Changes to an antibody Fv directed at a bacterial ParE-like toxin domain-containing protein

Target, the ParE-like toxin domain-containing protein: MKLVFTEKFKKDYKKLSPAIQRQTDKKLKFFAEKPFHTSFRIKKMQSKVGIYEASINMQYRFLFQIDGSTCILLRIGKHNILEK

Starting Fv, with each chain numbered sequentially: VH: EVQLQESGPSLVKPSQTLSLTCSVTGDSVATGLWSWIRKFPGNKLEYMGYISQSGSTYYHPSLKSRISITRDTSKNQHYLQLSSVTTEDTATYYCANFIASYWGEGTLVTVSA VL: DIVLTQSPATLSVTPGDSVSLSCRASQSIGQALHWYQQKSHESPRLLIKYVSDLQSGIPSRFSGSGSGTDFTLSINSVETEDFGMYFCQQTYKEPLTFGGGTKLEIK

Predicted starting complex, target first:
């Protein structure tokens, strides 16, 4: 899976603790290789067509779109914040 | 525009190795996920496997001992090899991307003595 | 392995009819269900991803619904170019699997 990082995702990422950043880096590398793995718990977002949520860990999630062969990373943060 | 085209032999004898090439234009095989899917007589589709951006592979468990998916990033091609074929491997073979939003034209391969 | 059962196997209709095609999973797959169309002498084409997300360039007469184990592809007012095979696919768990297909044919 080809990953494209938006400016908003990069800003969100910079706000994460170093420990969460390391977990994010590891999870995104794994996502690029095996996006169908059940640990990502992929869900559709209710408010927008074509936007999906996947897990970093129990608390942190990221939002993405799929455009052809590209995964566009939109946001990252705590689960409750991304639901808005 | 992304385009995929399969090439290879249309007839293979039992016990031989089936070898197919997918040529990709409009995108790079060095990035993304690139798959092989086949359609049997009777319209049954099987997802055979893929090669990832790092060069790691996923294979359908029933094919694991016989399948190899490789690539040549300088030629922008990826390849399917299926060894020890039987008549049950007669199918139309397609190359595709992740969630198959792009498909090749397909190539019918017949396995016959 | 997750089995996807499509019904009916064949559906005969007149252009202008509205139809629903069923895909049923052997276990819950959440929303990881996709729909493809294959016309005669053509490669498959992605219609809908994740149950209801219409692929770009696909006419709005196509729609999808369902969750868990029961999924439906609906075609509102079938057109002559819509005849062909329709397949569902799950991407919830490896191995990735397709349904057996539904043939949509002219009555």
């Amino acid at each position: 899976m080809k990953l494209v990082f938006t400016e908003k995702f990069k800003k969100d990422y910079k706000k994460l603790s170093p420990a969460i950043q390391r977990q994010t880096d590891k999870k995104l590398k794994f996502f690029a290789e095996k996006p169908f793995h059940t640990s990502f718990r992929i869900k559709k977002m209710q408010s927008k067509v074509g936007i999906y949520e996947a897990s970093i860990n129990m608390q942190y999630r990221f939002l993405f779109q799929i455009d052809g062969s590209t995964c566009i990373l939109l946001r990252i943060g705590k689960h409750n914040i991304l639901e808005k | 525009e992304v385009q995929l085209q399969e090439s290879g032999p249309s007839l293979v004898k039992p016990s031989q190795t089936l070898s197919l090439t997918c040529s990709v234009t409009g995108d790079s095989v060095a990035t993304g996920l690139w798959s092989w899917i086949r359609k049997f007589p009777g319209n049954k589709l099987e997802y055979m496997g893929y090669i990832s951006q790092s060069g790691s592979t996923y294979y359908h468990p029933s094919l694991k001992s016989r399948i190899s998916i490789t690539r040549d990033t300088s030629k922008n091609q990826h390849y399917l090899q299926l060894s020890s074929v039987t008549t049950e491997d007669t199918a139309t073979y397609y190359c595709a991307n992740f969630i198959a939003s792009y498909w090749g034209e397909g190539t019918l391969v017949t396995v016959s003595a | 392995d997750i089995v996807l059962t499509q019904s009916p196997a064949t559906l005969s209709v007149t252009p202008g009819d509205s139809v629903s095609l069923s895909c049923r999973a052997s276990q819950s797959i959440g929303q990881a269900l996709h729909w493809y169309q294959q016309k005669s002498h053509e490669s498959p084409r992605l219609l809908i991803k994740y149950v209801s997300d219409l692929q770009s360039g696909i006419p709005s007469r196509f729609s999808g619904s369902g969750s868990g184990t029961d999924f439906t592809l609906s075609i509102n007012s079938v057109e002559t170019e819509d005849f062909g095979m329709y397949f569902c696919q799950q991407t919830y768990k490896e191995p990735l699997t397709f349904g057996g297909g539904t043939k949509l044919e002219i009555k």

All structures and binding outcomes described here come from computation rather than measurement.

1. The first variant makes heavy S52D+S54V in CDR-H2, where both serines hydrogen-bond to target E33. It is predicted to impair binding severely, and no reliable complex emerges. Aspartate probably repels the glutamate, and valine has no hydroxyl to offer it, though the two effects cannot be separated. The starting design remains the parent sequence, the best so far and the basis for the next variant.

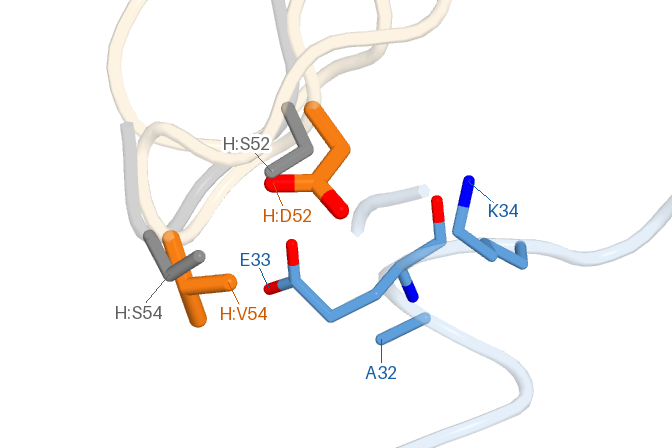
Heavy S52D+S54V is overlaid on the parent pose near target A32, E33 and K34, with old side chains gray, new ones orange and target residues blue. Each close-up shows one of several predicted models, with close polar atoms joined by dashes; only those that persist from model to model count as bonds in the text.

2. Light Y50R replaces a CDR-L2 tyrosine that lies against target I42, K44 and Y52 and hydrogen-bonds to K44 through its backbone. The change is computed to be strongly unfavorable. The Fv has no dependable placement, plausibly because a ring suited to this partly nonpolar patch gives way to a positive charge beside a lysine.

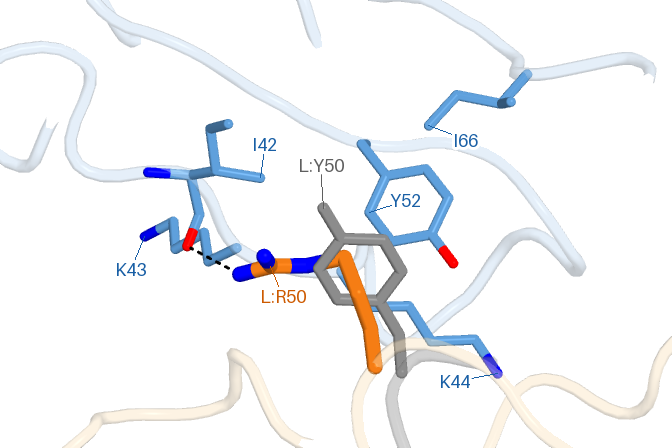
Light Y50R is shown with target I42, K44 and Y52.

3. In CDR-L3, light Y92R+L96D alters a tyrosine resting on target T38 and a leucine resting on target F36. Together they are predicted to impair binding greatly, leaving no trustworthy structure to inspect. Burying a carboxylate against phenylalanine is usually costly, but the arginine may also contribute.

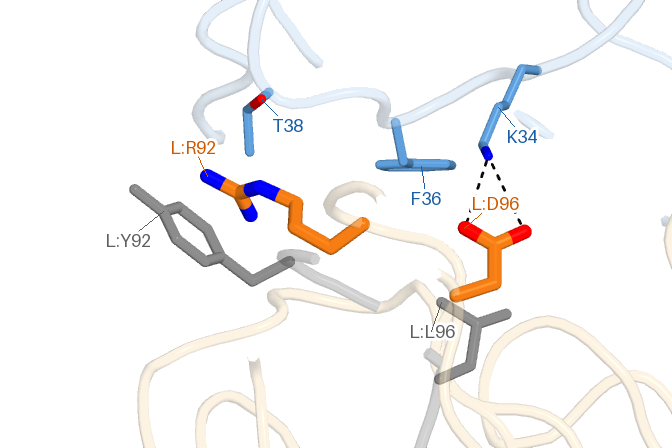
Light Y92R+L96D appears beside target K34, F36 and T38.

4. Heavy S54N+I99S is combined with light Y92E. In the parent sequence, heavy S54 hydrogen-bonds to target E33, heavy I99 grazes target I66, and light Y92 contacts target T38. This variant is computed to be highly unfavorable. With three loops altered and the binding geometry uncertain, no single change can be blamed.

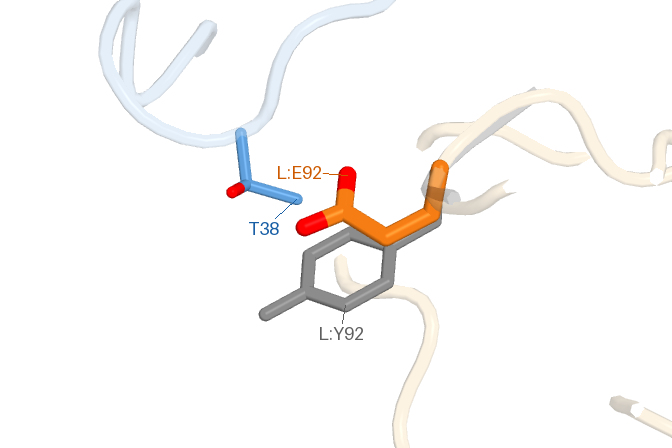
Light Y92E is overlaid on the parent pose near target T38.

5. Heavy T31S + light T91A shortens two threonines, the first lying against target K2 and the second just reaching target F36. Predicted binding is essentially unchanged, so the parent sequence stays. Both smaller residues keep those contacts, although heavy F98 loses its packing with target M1. Neither threonine appears essential.

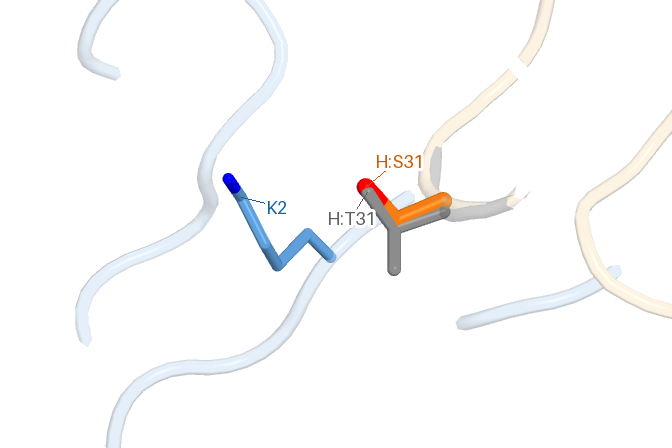
Heavy T31S is shown next to target K2.

6. Heavy S54H + light L96W puts rings in place of the serine bonded to target E33 and the leucine touching target F36. The pair is predicted to impair binding sharply, and the complex cannot be modelled with confidence. Crowding at either site is a reasonable guess, since both replacements are larger.

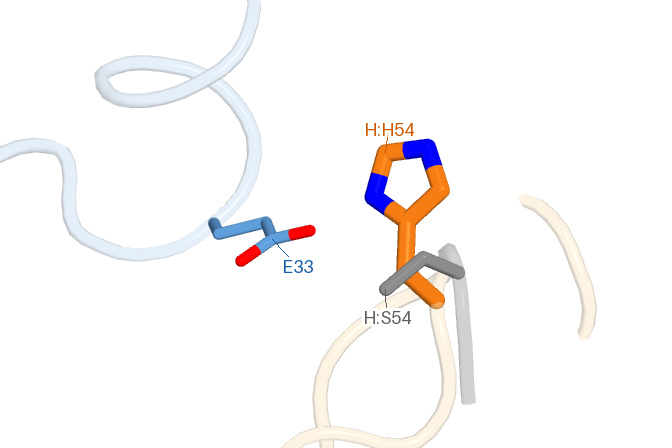
Heavy S54H is shown next to target E33.

7. Heavy Y102D + light K49R changes a CDR-H3 tyrosine lying on target G68 and a framework lysine that only brushes target Y52 and I66. This variant is predicted to improve binding and becomes the parent sequence. Light R49 now packs against Y52 and I66, while heavy D102 makes no lasting contact. Target K44 loses its packing with light Q31, its hydrogen bond with light S52 and its salt bridge with light D53. Arginine's broad, flat end may cover the target well enough to offset these losses, but its effect is not isolated from that of D102.

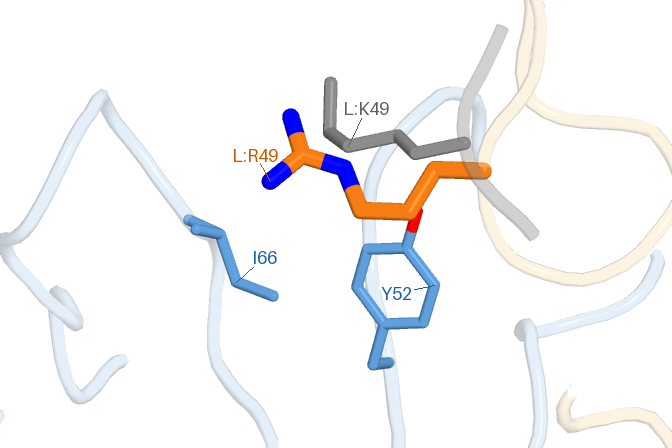
Light K49R is shown with target Y52 and I66.

8. Heavy Q53H + light L96V alters a glutamine at the fringe of target M1, K2 and E33, along with the leucine on target F36. The result is computed to be very unfavorable, with no credible pose. Valine is nonpolar but may be too short to reach F36; alternatively, histidine may disturb the loop that holds E33.

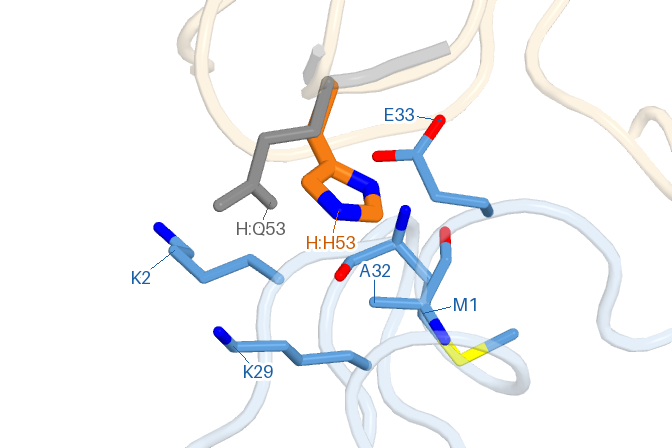
Heavy Q53H is overlaid on the parent pose near target M1, K2 and E33.

9. Light A32R+R49K puts arginine at a CDR-L1 site with no stable target contact and returns the residue covering target Y52 and I66 to lysine. These changes are predicted to impair binding severely, and the Fv's position becomes uncertain. The reversion may give up useful packing. However, the starting design forms a modelled complex with that lysine, so the bulk or charge of light R32 is also suspect.

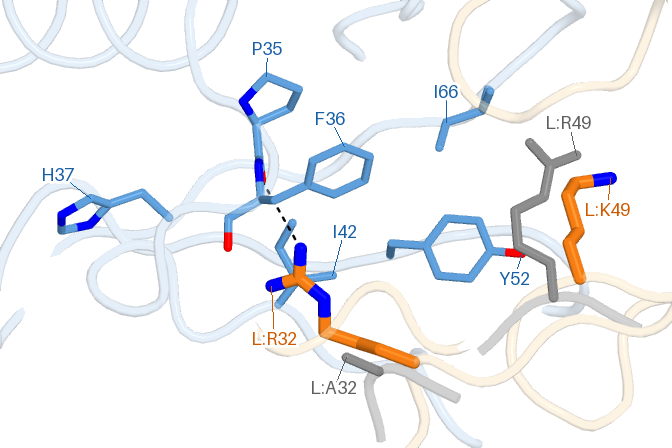
Light A32R+R49K appears with target F36, I42, Y52 and I66.

10. Heavy A100S adds a hydroxyl to a CDR-H3 alanine that has no persistent contact with the target. The change is computed to be unfavorable and is not kept. The serine likewise finds no steady partner, and the Fv adopts a different pose. Direct contacts do not explain this result.

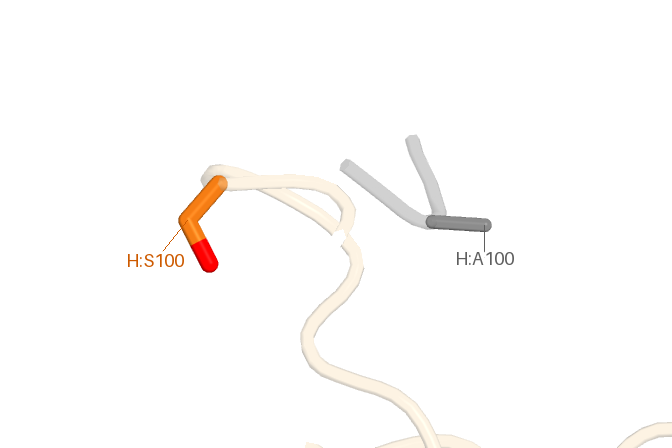
Heavy A100S is shown with the parent Fv overlaid on the variant's pose, with no target residue near enough to draw.

11. Heavy F98D replaces the CDR-H3 ring that sits against target M1, P35 and F36. It is predicted to impair binding greatly, and no convincing complex results. All three target side chains are nonpolar, so an aspartate here would probably shed water without gaining a compensating partner.

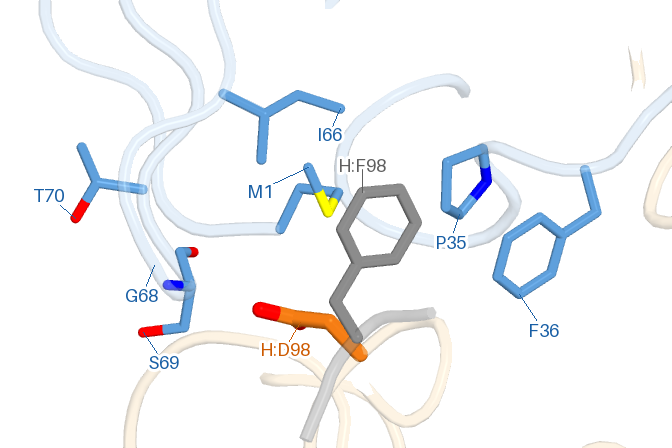
Heavy F98D is shown among target M1, P35, F36 and I66.

12. Light S52G removes a CDR-L2 side chain that, in the current parent sequence, only skims target K44. The change is computed to be about neutral, and serine is retained. Glycine keeps the marginal contact, and light K93 gains packing with target T38. The hydroxyl seems to contribute little in this setting.

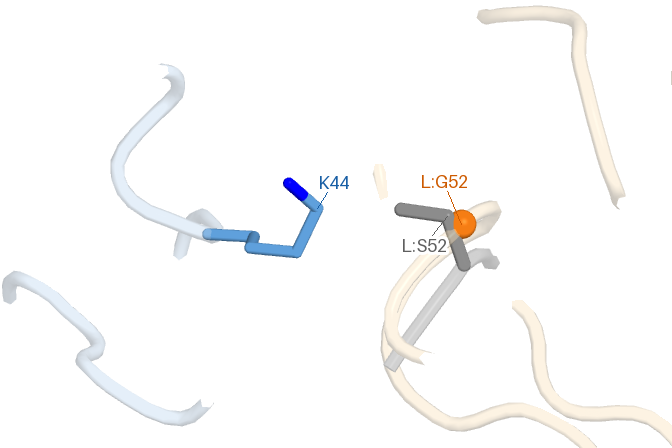
Light S52G is shown beside target K44.

13. Light T91N changes a threonine that now rests against target F36. This single change is computed to be strongly unfavorable and yields no reliable pose. Since alanine is tolerated here in variant 5, the likely difficulty is fitting a larger, more polar amide beside the phenyl ring.

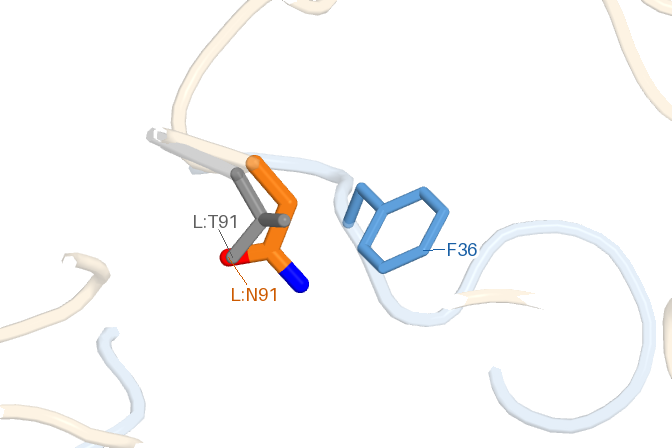
Light T91N is overlaid on the parent pose next to target F36.

14. Heavy Y50G+N97D alters two residues with only glancing contacts in the parent sequence, the tyrosine with target E33 and K34 and the asparagine with target G68. The combination is predicted to impair binding severely, leaving the arrangement of the complex unresolved. Such faint contacts hardly account for this. Removing a large ring or adding a charge may instead unsettle the antibody's own loops.

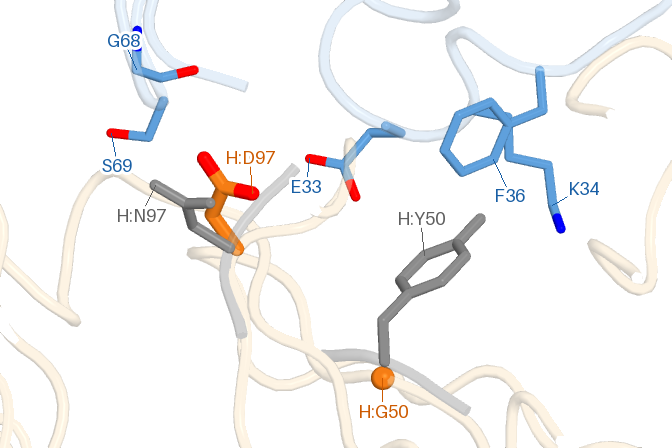
Heavy Y50G+N97D is overlaid on the parent pose near target E33, K34 and G68.

15. Heavy S101T + light D53S changes a serine that grazes target G68 and an aspartate that lies against target K44 and Y52, hydrogen-bonding to the latter. The variant is computed to be highly unfavorable, with no dependable structure. Serine may be too short to reach Y52 and offers no negative charge near K44, although the threonine's share is unknown.

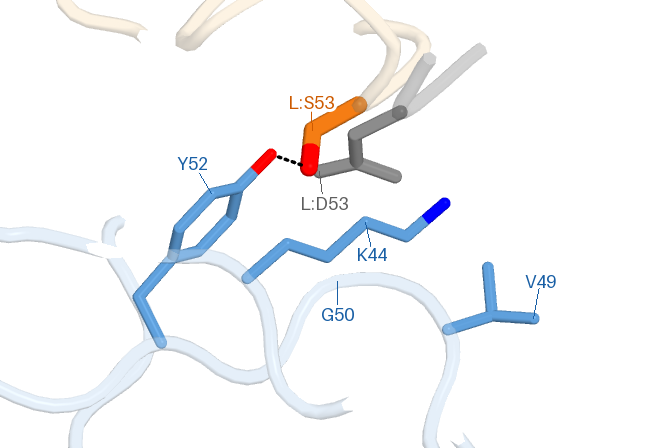
Light D53S appears with target K44, V49, G50 and Y52.

16. Heavy F98V puts a small branched side chain in place of the ring contacting target M1, P35 and F36. It is predicted to improve binding and is carried into the parent sequence. Valine packs only against F36, but heavy I99 now meets target M1, and heavy A100 settles against target G68 and S69. The smaller residue probably lets CDR-H3 lie closer to the target while preserving the nonpolar character that aspartate lacks in variant 11.

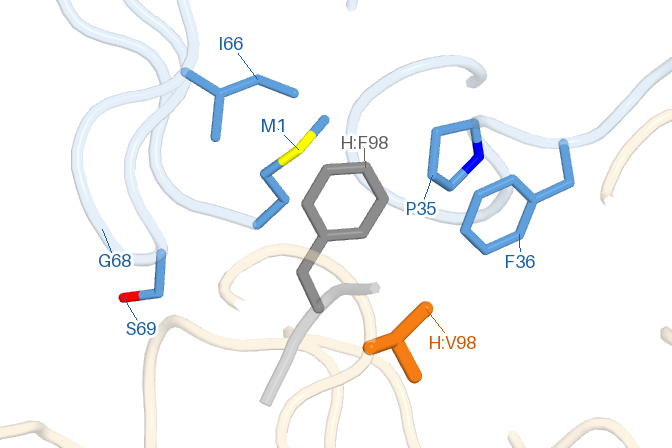
Heavy F98V is shown with target M1, P35, F36, G68 and S69.

17. Heavy A100S+S101T is combined with light A32N. Heavy A100 now lies on target G68 and S69, while the other two residues have no steady contact. The variant is computed to be favorable, and all three changes are kept. Heavy S100 preserves the alanine's contacts, heavy T101 still has no stable partner, and light N32 just reaches target I42. Heavy L33 gains packing with target E33, and light Q31 takes over packing against target K44 from light D53. No one change can be credited. The contrast with variant 10 may reflect either the loop's new fit around heavy V98 or the accompanying changes.

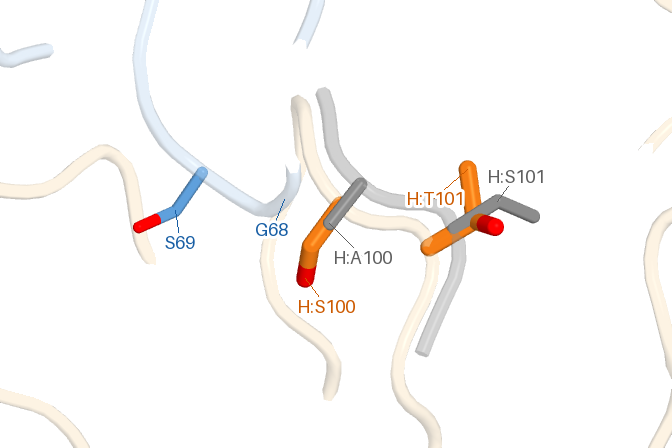
Heavy A100S+S101T is shown with target G68 and S69.

Variant 17 is the best design overall and is predicted to improve binding greatly over the start. It carries heavy F98V+A100S+S101T+Y102D and light A32N+K49R, and its interface is modelled with confidence.

Final Fv: VH: EVQLQESGPSLVKPSQTLSLTCSVTGDSVATGLWSWIRKFPGNKLEYMGYISQSGSTYYHPSLKSRISITRDTSKNQHYLQLSSVTTEDTATYYCANVISTDWGEGTLVTVSA VL: DIVLTQSPATLSVTPGDSVSLSCRASQSIGQNLHWYQQKSHESPRLLIRYVSDLQSGIPSRFSGSGSGTDFTLSINSVETEDFGMYFCQQTYKEPLTFGGGTKLEIK

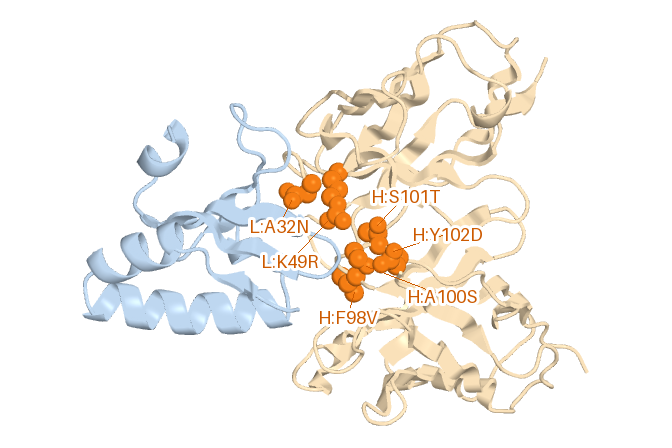
The whole final complex is shown with the target pale blue, the Fv pale orange and the side chains that differ from the start as orange spheres.

For this target, the predictions favor a nonpolar, well-fitted surround for target F36, supplied by heavy V98, light L96 and light T91, with heavy L33 and I99 covering nearby target M1. At heavy 98, valine does better than phenylalanine, and aspartate does far worse. Light 91 accepts threonine or alanine but not asparagine. Leucine is the safest choice at light 96, although its replacements are all tested alongside other changes.

Around this center, the predictions favor matched polar partners. The small hydroxyl side chains of heavy S52 and S54 hydrogen-bond to target E33. In the final model, light D53 forms a salt bridge with target K44 and hydrogen-bonds to target Y52, while light E94 pairs with target K34. Broad side chains cover the neighboring patch, light Y50 on target I42 and Y52 and light R49 on target I66, and a small residue at heavy 100 lies against target G68 and S69.

The clearest things to avoid, each computed to be strongly unfavorable on its own, are aspartate at heavy 98, asparagine at light 91 and arginine at light 50. Combined changes also argue, less directly, against acidic or bulkier residues facing target E33 and against removing the carboxylate beside target K44.